User: A histidine sits in a loop at the site I want to bind on a DUF4336 domain-containing protein from Comamonas.

The target is: MHKSTETWQAIADGVWALSYHFSNAGMKVSTRMTVIRLADGSLFSHSAVPLTDGQKAALDALGPLQAIVAPSAMHHLFVGKLARLYPQARIYGTQGVLRKRPDLPLLEPLPPDSEAPWAGQLQCLRLDGLPMLDETLWFHPASGSLIATDVLQCWQGPLSLPVRMYLGLTGGHERLTVPRTVRLLVRDRAAVRSWVKQVESWPVQRVILLHNSVIDDQPMKQLREALSIWD

My starting minibinder, 86 residues long, is: MSKEEEIRLEAKDDRELFQKAARNYVKKVRSGELQDDRIIYEMGEELEGLYQAVKAGGLEPTEEEKRLIKEVRKKAREARERLKRQ

Backbone model:
Amino acid sequence: MHKSTETWQAIADGVWALSYHFSNAGMKVSTRMTVIRLADGSLFSHSAVPLTDGQKAALDALGPLQAIVAPSAMHHLFVGKLARLYPQARIYGTQGVLRKRPDLPLLEPLPPDSEAPWAGQLQCLRLDGLPMLDETLWFHPASGSLIATDVLQCWQGPLSLPVRMYLGLTGGHERLTVPRTVRLLVRDRAAVRSWVKQVESWPVQRVILLHNSVIDDQPMKQLREALSIWD
Amino acid sequence: MSKEEEIRLEAKDDRELFQKAARNYVKKVRSGELQDDRIIYEMGEELEGLYQAVKAGGLEPTEEEKRLIKEVRKKAREARERLKRQ
Repeated sequence: MHKSTETWQAIADGVWALSYHFSNAGMKVSTRMTVIRLADGSLFSHSAVPLTDGQKAALDALGPLQAIVAPSAMHHLFVGKLARLYPQARIYGTQGVLRKRPDLPLLEPLPPDSEAPWAGQLQCLRLDGLPMLDETLWFHPASGSLIATDVLQCWQGPLSLPVRMYLGLTGGHERLTVPRTVRLLVRDRAAVRSWVKQVESWPVQRVILLHNSVIDDQPMKQLREALSIWD
Repeated sequence: MSKEEEIRLEAKDDRELFQKAARNYVKKVRSGELQDDRIIYEMGEELEGLYQAVKAGGLEPTEEEKRLIKEVRKKAREARERLKRQ
């Protein structure tokens, strides 16, 4: 908690991730910043984490960070701190993030993919029909990487006893799932089915989750199984 | 923003999620729209986790949240007992 020993993990060619772990009242929490090098050599960030001086130096060695995305109204916590370290970077967020973070005056709405710095290199998919999550999914075709935040989860690794008891009762441990609470938030099932078809059309080679896990074992099979709840 | 303030901001997001999801859960179980006991049980366990996350972020439960979690626990326990009898 007092210091990070995490290092940037190379996930795929041009894709790195850094996890950030903290505890609050015995509950261990993690988040992840995923960085993609674009064709012009600049870096794109999905989400944000606090960086130590060493973590910043390592990131700078990969390229100049020029785009920072807050991908949902549920995951915008460290975007301001990251933006202050990279004043040349443009900051983007969902409409939910814009509403929640008036303290970030340089925050821009997400542009259409064709007008974005990542045009032709990343695909952003809004999760219509689940407005409370305000989530976007991101696909990087060159690496086959799907980046998700809350709609998909997989709990792996050492877990506290209360969390292990919870996961044992739900059966979600070590497998990609859609949390059951997401089903309670659906306002338009046709909209959900539409983006599910889009996700299933992507040749996904791995799923990079904001919390805990990168799923590379039969990722399309796990996605199909997880998303089948909306058939 | 301090570390504690950032944690509390995330807890407020968890609170909004819990309130919305728990209200819908109780409504749908009461109305019979949710009848699948495995789903009723699993959703209840997830809602327990959200409730604990809000508290872990330093937010005291509201009276509504306390009422909601009692109902969630009751419905989840009843569903678990019905599953055992199958």

How do they meet?

Reply: All structures and binding changes here are computed, with none measured in a lab. On the binder's first helix, Glu6 pairs with target Lys81, Asp13 and Glu16 pair with target Lys100, and Asp13 hydrogen-bonds to that target histidine, His76. On its second helix, Glu42 and Glu46 meet target Arg180. Both helices rest against target Leu184.

User: Report the expected outcome of the binder mutations E6L and E46A relative to the start.

Reply: Binding is likely much impaired, so the start remains the running best. Binder Glu6 gives up the charge that pairs with target Lys81, and Ala46 cannot reproduce the hydrogen bonds to target Arg180 and Thr181. No reliable pose emerges, and either loss could be responsible.

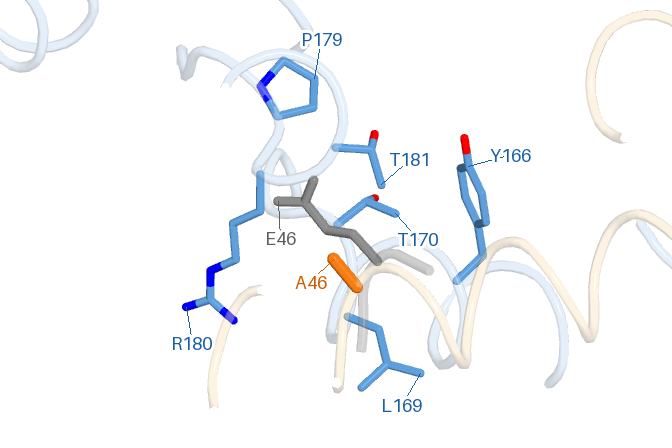
E46A is shown with the old side chain gray, the new one orange, and target residues, including Arg180 and Thr181, blue. Dashes in these pictures mark polar contacts in a single prediction; a bond that most other predictions lack is treated as absent in the text.

User: Would ordering E16A with E46A give me a better binder?

Reply: No, a far worse one is predicted, with no dependable pose. The alanines remove carboxylates facing target Lys100 and Thr181, plausibly weakening the hold of both helices.

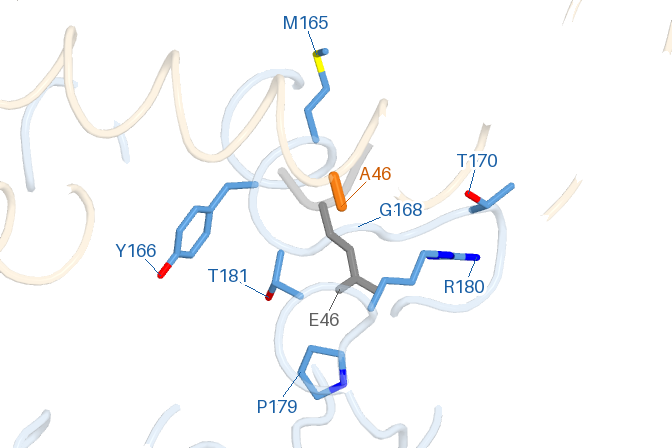
E46A is shown with target Tyr166, Arg180 and Thr181.

User: With E6Q and Y25N, is binding tightened or loosened?

Reply: Greatly loosened, by the look of the prediction, and the new contacts are uncertain. Glutamine cannot form binder Glu6's salt bridge, and asparagine lacks the ring that binder Tyr25 lays against target Leu184.

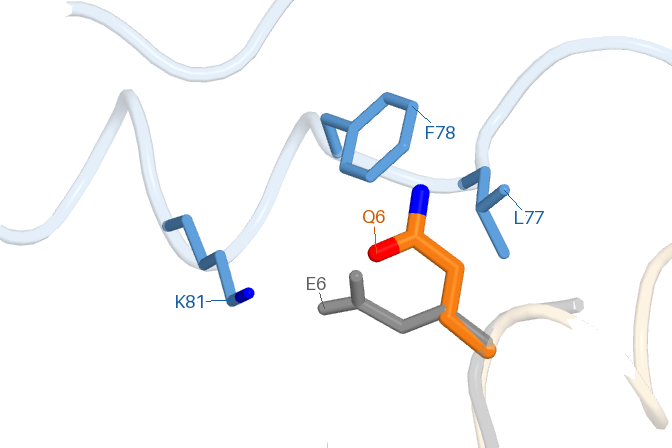
E6Q is overlaid on the earlier pose beside target Leu77, Phe78 and Lys81.

User: Report the expected outcome of K3W with E45Y.

Reply: Binding is likely impaired, and the pose becomes unreliable. Binder Lys3 only grazes target Met1 and Tyr20, and binder Glu45 has no steady partner, so the old contacts don't explain it.

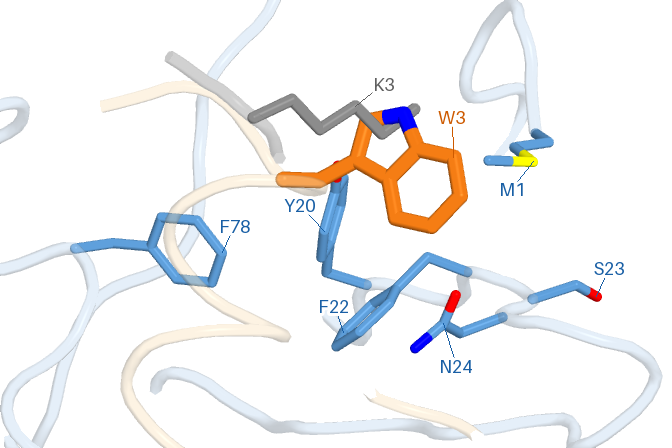
K3W is overlaid on the earlier pose beside target Met1, Tyr20 and Phe22.

User: Would E6L with E46L give me a better binder?

Reply: No, a far worse one is expected, without a trustworthy pose. Leucine keeps some bulk but offers neither a charge for target Lys81 nor a side-chain hydrogen bond for target Thr181, suggesting that bulk alone is insufficient.

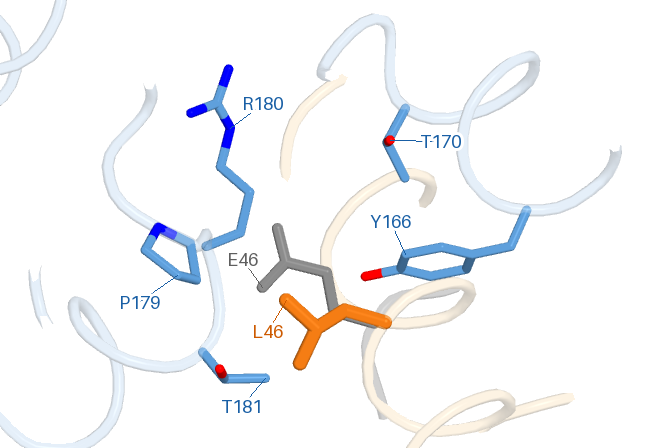
E46L is overlaid on the earlier pose beside target Arg180 and Thr181.

User: Do A21L and M43R tighten or loosen binding?

Reply: They loosen it sharply in the prediction, leaving the placement unclear. Binder Ala21 and Met43 both lie against target Leu184. Leucine may crowd that spot, while the new arginine may be repelled by target Arg180 and Arg183.

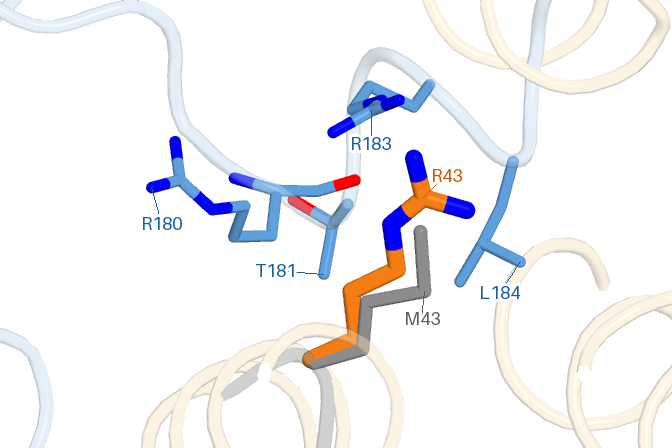
M43R is overlaid on the earlier pose beside target Arg180, Arg183 and Leu184.

User: What is expected of D13E with E46A relative to the running best?

Reply: Binding is likely much impaired, with no settled pose. Lengthening binder Asp13 keeps its charge but may misalign it with target His76 and Lys100. This step cannot separate that from losing binder Glu46's hydrogen bonds.

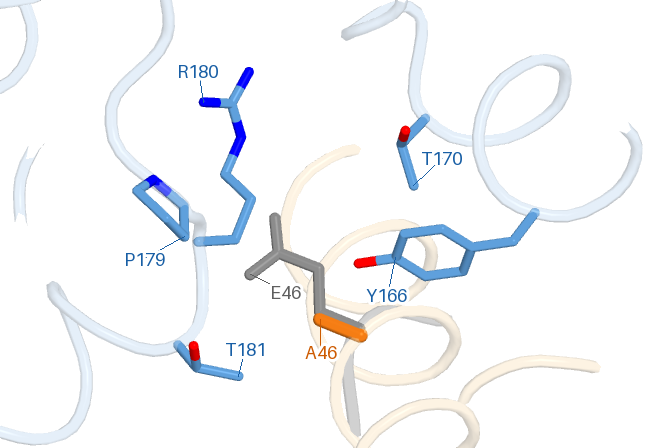
E46A is overlaid on the earlier pose beside target Thr170, Arg180 and Thr181.

User: Would ordering E6D with E46Q improve on what I have?

Reply: No, predicted binding is far worse and the pose doubtful, although both mutations are conservative. Aspartate may fall short of target Lys81, and glutamine can hydrogen-bond but brings no negative charge to target Arg180.

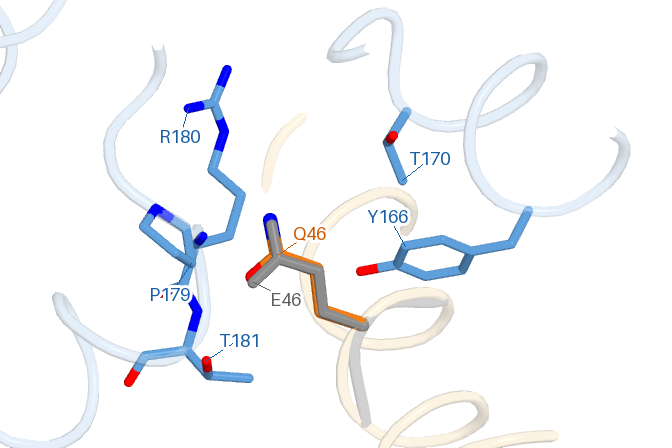
E46Q is overlaid on the earlier pose beside target Arg180 and Thr181.

User: With L17M and E46Y, is binding tightened or loosened?

Reply: Greatly loosened, as modelled, with no reliable new contacts. Methionine may disturb binder Leu17's fit against target Met132 and Leu185, and tyrosine may be too bulky where binder Glu46 meets the target backbone.

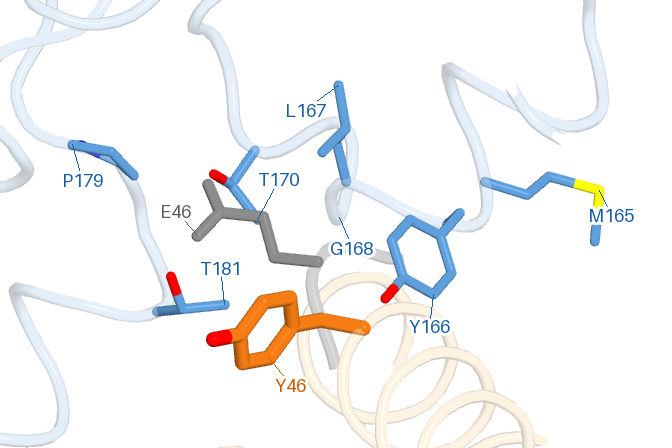
E46Y is shown with target Met165, Tyr166 and Thr181.

User: Report the expected outcome of K20E with Y41F.

Reply: Binding is likely much improved, and both mutations enter the running best. Binder Lys20 touches target Leu185; Glu20 keeps that contact, reaches target Met132 and forms a salt bridge with target Arg187. Binder Leu9 also gains target Arg101, while neither ring at binder position 41 has a steady partner. Turning a like charge into an opposite one is the plausible cause, though the mutations are not separated.

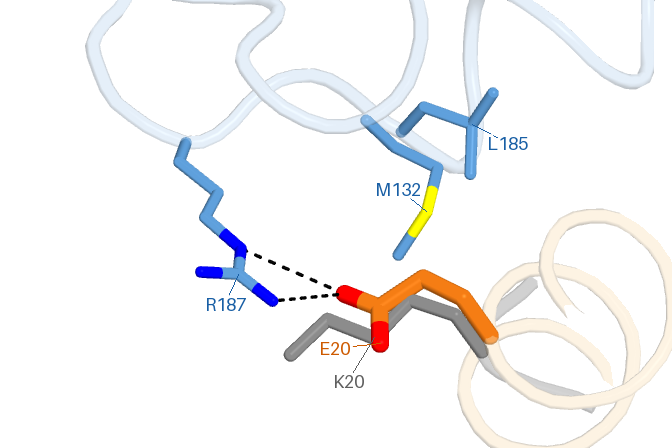
K20E is shown with target Met132, Leu185 and Arg187.

User: Would E20K with E46A give me a better binder than I have now?

Reply: No, a far worse one is predicted. Binder Lys20 still touches target Met132 but loses target Leu185 and the bridge to Arg187. Binder Ala46 only brushes the region where glutamate makes hydrogen bonds, and binder Glu42 stops packing against target Arg180. Both helices appear to lose polar anchors.

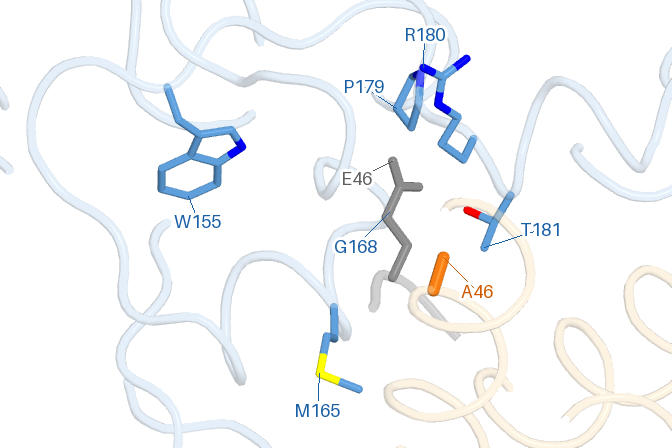
E46A is shown with target Met165, Gly168, Arg180 and Thr181.

User: Do E6W and D13W tighten or loosen binding?

Reply: They loosen it, going by the prediction. The tryptophans find contacts, including target Phe22 for binder Trp6 and the target Met132 backbone for binder Trp13. But their salt bridges and the bond to target His76 are gone, the pose shifts, and binder Leu9 leaves its partners. The new packing apparently fails to compensate.

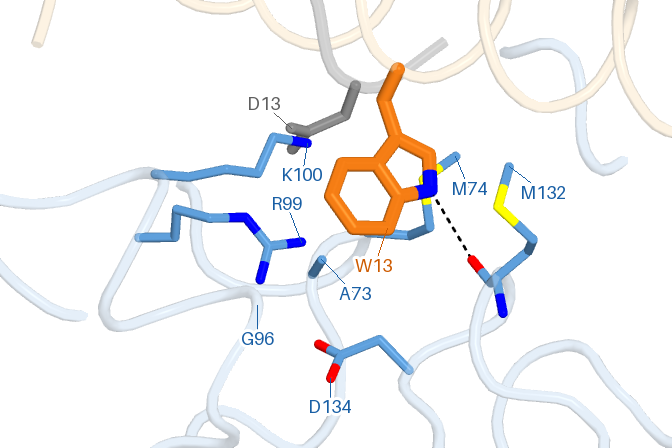
D13W is shown with target Met74, Lys100, Met132 and Asp134.

User: What is the expected outcome of D13L with I39V?

Reply: Binding is likely much impaired. Binder Leu13 rests against target Met74 and Lys100 but cannot make aspartate's hydrogen bond or salt bridge. Binder position 39 hardly reaches the target either way, so the polar loss is the likelier cause.

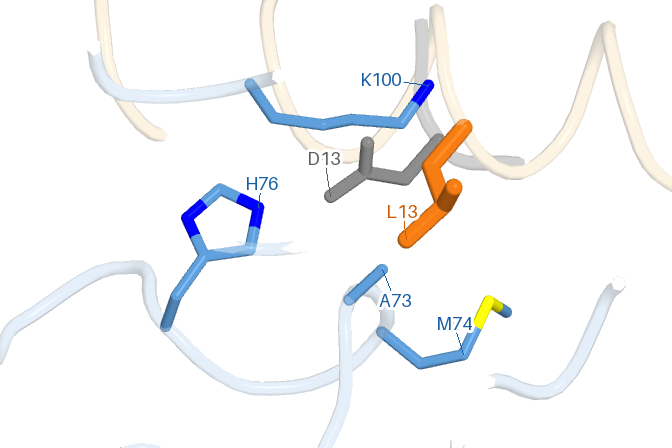
D13L is shown with target Met74, His76 and Lys100.

User: Would ordering E10K with L17I give me a better binder?

Reply: Yes, a far better one is predicted, and both mutations join the running best. Binder Lys10 settles against target Leu77, which Glu10 only skims, although binder Glu6 loses that contact. Binder Ile17 touches target Met74 and Leu185, where Leu17 in the preceding design touches only Met74. Binder Glu46 also gains a salt bridge with target Arg180. Lysine's long carbon chain and isoleucine's branching may suit these hydrophobic patches, but neither earns the credit alone.

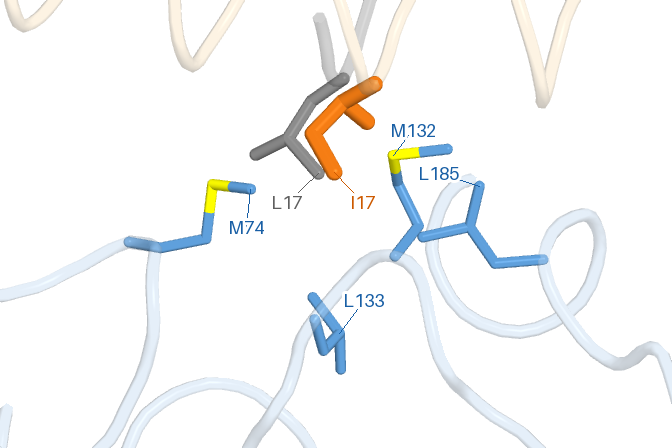
L17I is shown with target Met74, Met132, Leu133 and Leu185.

User: With K10L and D13F, is binding tightened or loosened?

Reply: Greatly loosened, as computed. Binder Leu10 keeps the contact with target Leu77. Binder Phe13 lies against target Ala73 and Met74 but loses the bonds to target His76 and Lys100, again suggesting that this spot prefers a small acid.

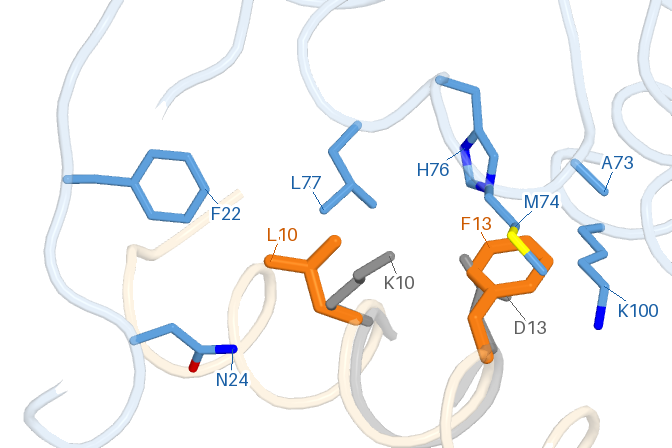
D13F and K10L are shown with target Met74, His76, Leu77 and Lys100.

User: Report the expected outcome of I39V with E46Q.

Reply: Binding is likely impaired. In the running best, binder Glu46 hydrogen-bonds to target Thr170 and pairs with target Arg180. Gln46 instead bonds to target Thr181 and the backbone of target Tyr166 and Leu167, which may not repay the lost salt bridge. Binder position 39 stays marginal.

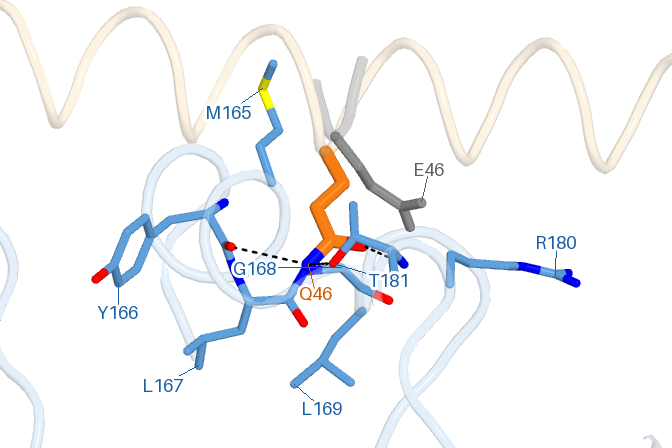
E46Q is shown with target Tyr166, Leu167, Arg180 and Thr181.

User: Would L47M with A53T give me a better binder?

Reply: No, a roughly equivalent one is predicted, so neither mutation is kept. Binder Met47 meets target Leu184 as leucine does. Binder Thr53 keeps target Tyr166 and adds Met27, and binder Asp14 gains a hydrogen bond to target Asn24, without evident benefit.

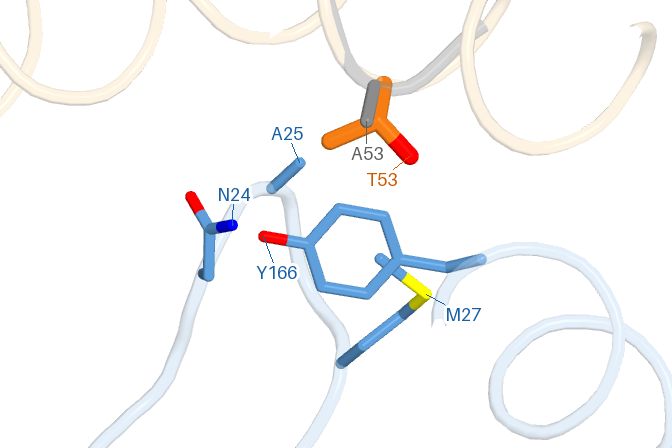
A53T is shown with target Asn24, Met27 and Tyr166.

User: Do D14W and E16Y tighten or loosen binding?

Reply: They loosen it, by the look of the prediction. Binder Trp14 spreads over target Asn24, Ala25 and Tyr166 but loses aspartate's hydrogen bond to that tyrosine. Binder Tyr16 gives up the bridge to target Lys100, and binder Asp13 loses its bond to target His76. New bonds from binder Lys10 and Glu46 to the target backbone seem not to compensate.

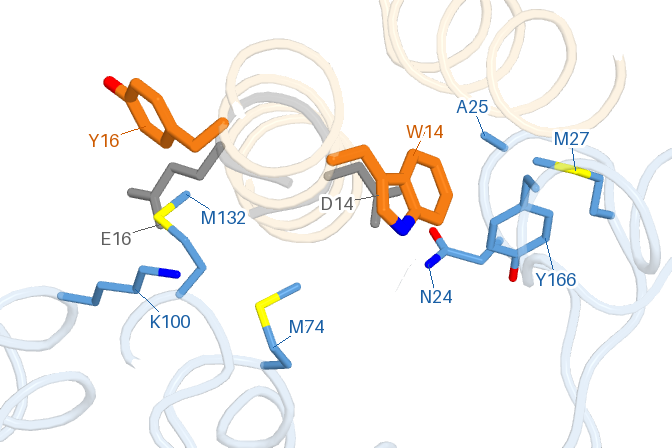
D14W and E16Y are shown with target Asn24, Lys100, Met132 and Tyr166.

User: Which design ranks highest overall?

Reply: The one carrying E10K, L17I, K20E and Y41F, which has a confidently modelled interface and is predicted to bind far better than the start.

Its sequence is: MSKEEEIRLKAKDDREIFQEAARNYVKKVRSGELQDDRIIFEMGEELEGLYQAVKAGGLEPTEEEKRLIKEVRKKAREARERLKRQ

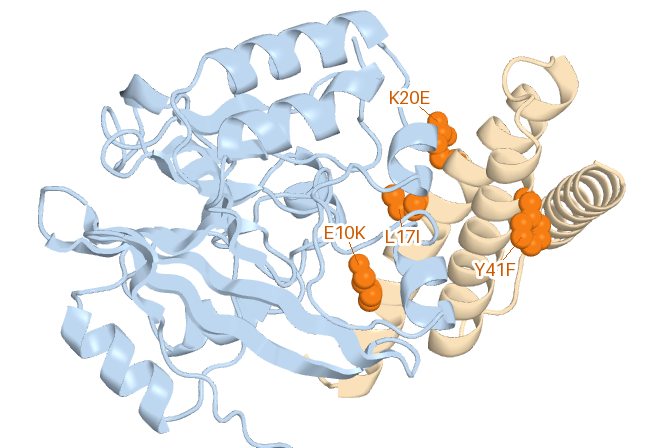
The whole final complex shows the target pale blue, the binder pale orange, and side chains that differ from the start as orange spheres.

User: What does this target want from a binder?

Reply: The predictions favor acids facing the target's basic residues: binder Glu6 at target Lys81, binder Asp13 and Glu16 at target Lys100, binder Glu20 at target Arg187, and binder Glu42 and Glu46 at target Arg180. Binder Asp13, Asp14 and Glu46 also hydrogen-bond to target His76, Tyr166 and Thr170, respectively.

Between these, they favor snug nonpolar packing: binder Leu9 and Lys10 against target Leu77, binder Ile17 against target Met74 and Leu185, and binder Ala21, Tyr25, Met43 and Leu47 around target Leu184. Methionine at binder position 47 with threonine at 53 appears tolerated.

Because the mutations come in pairs, preferences at single positions remain inferences. On the binder, the predictions argue against removing Glu46's charge, putting hydrophobic bulk at 13, placing positive charges at 20 or 43 near target arginines, and trading polar bonds for large aromatic rings.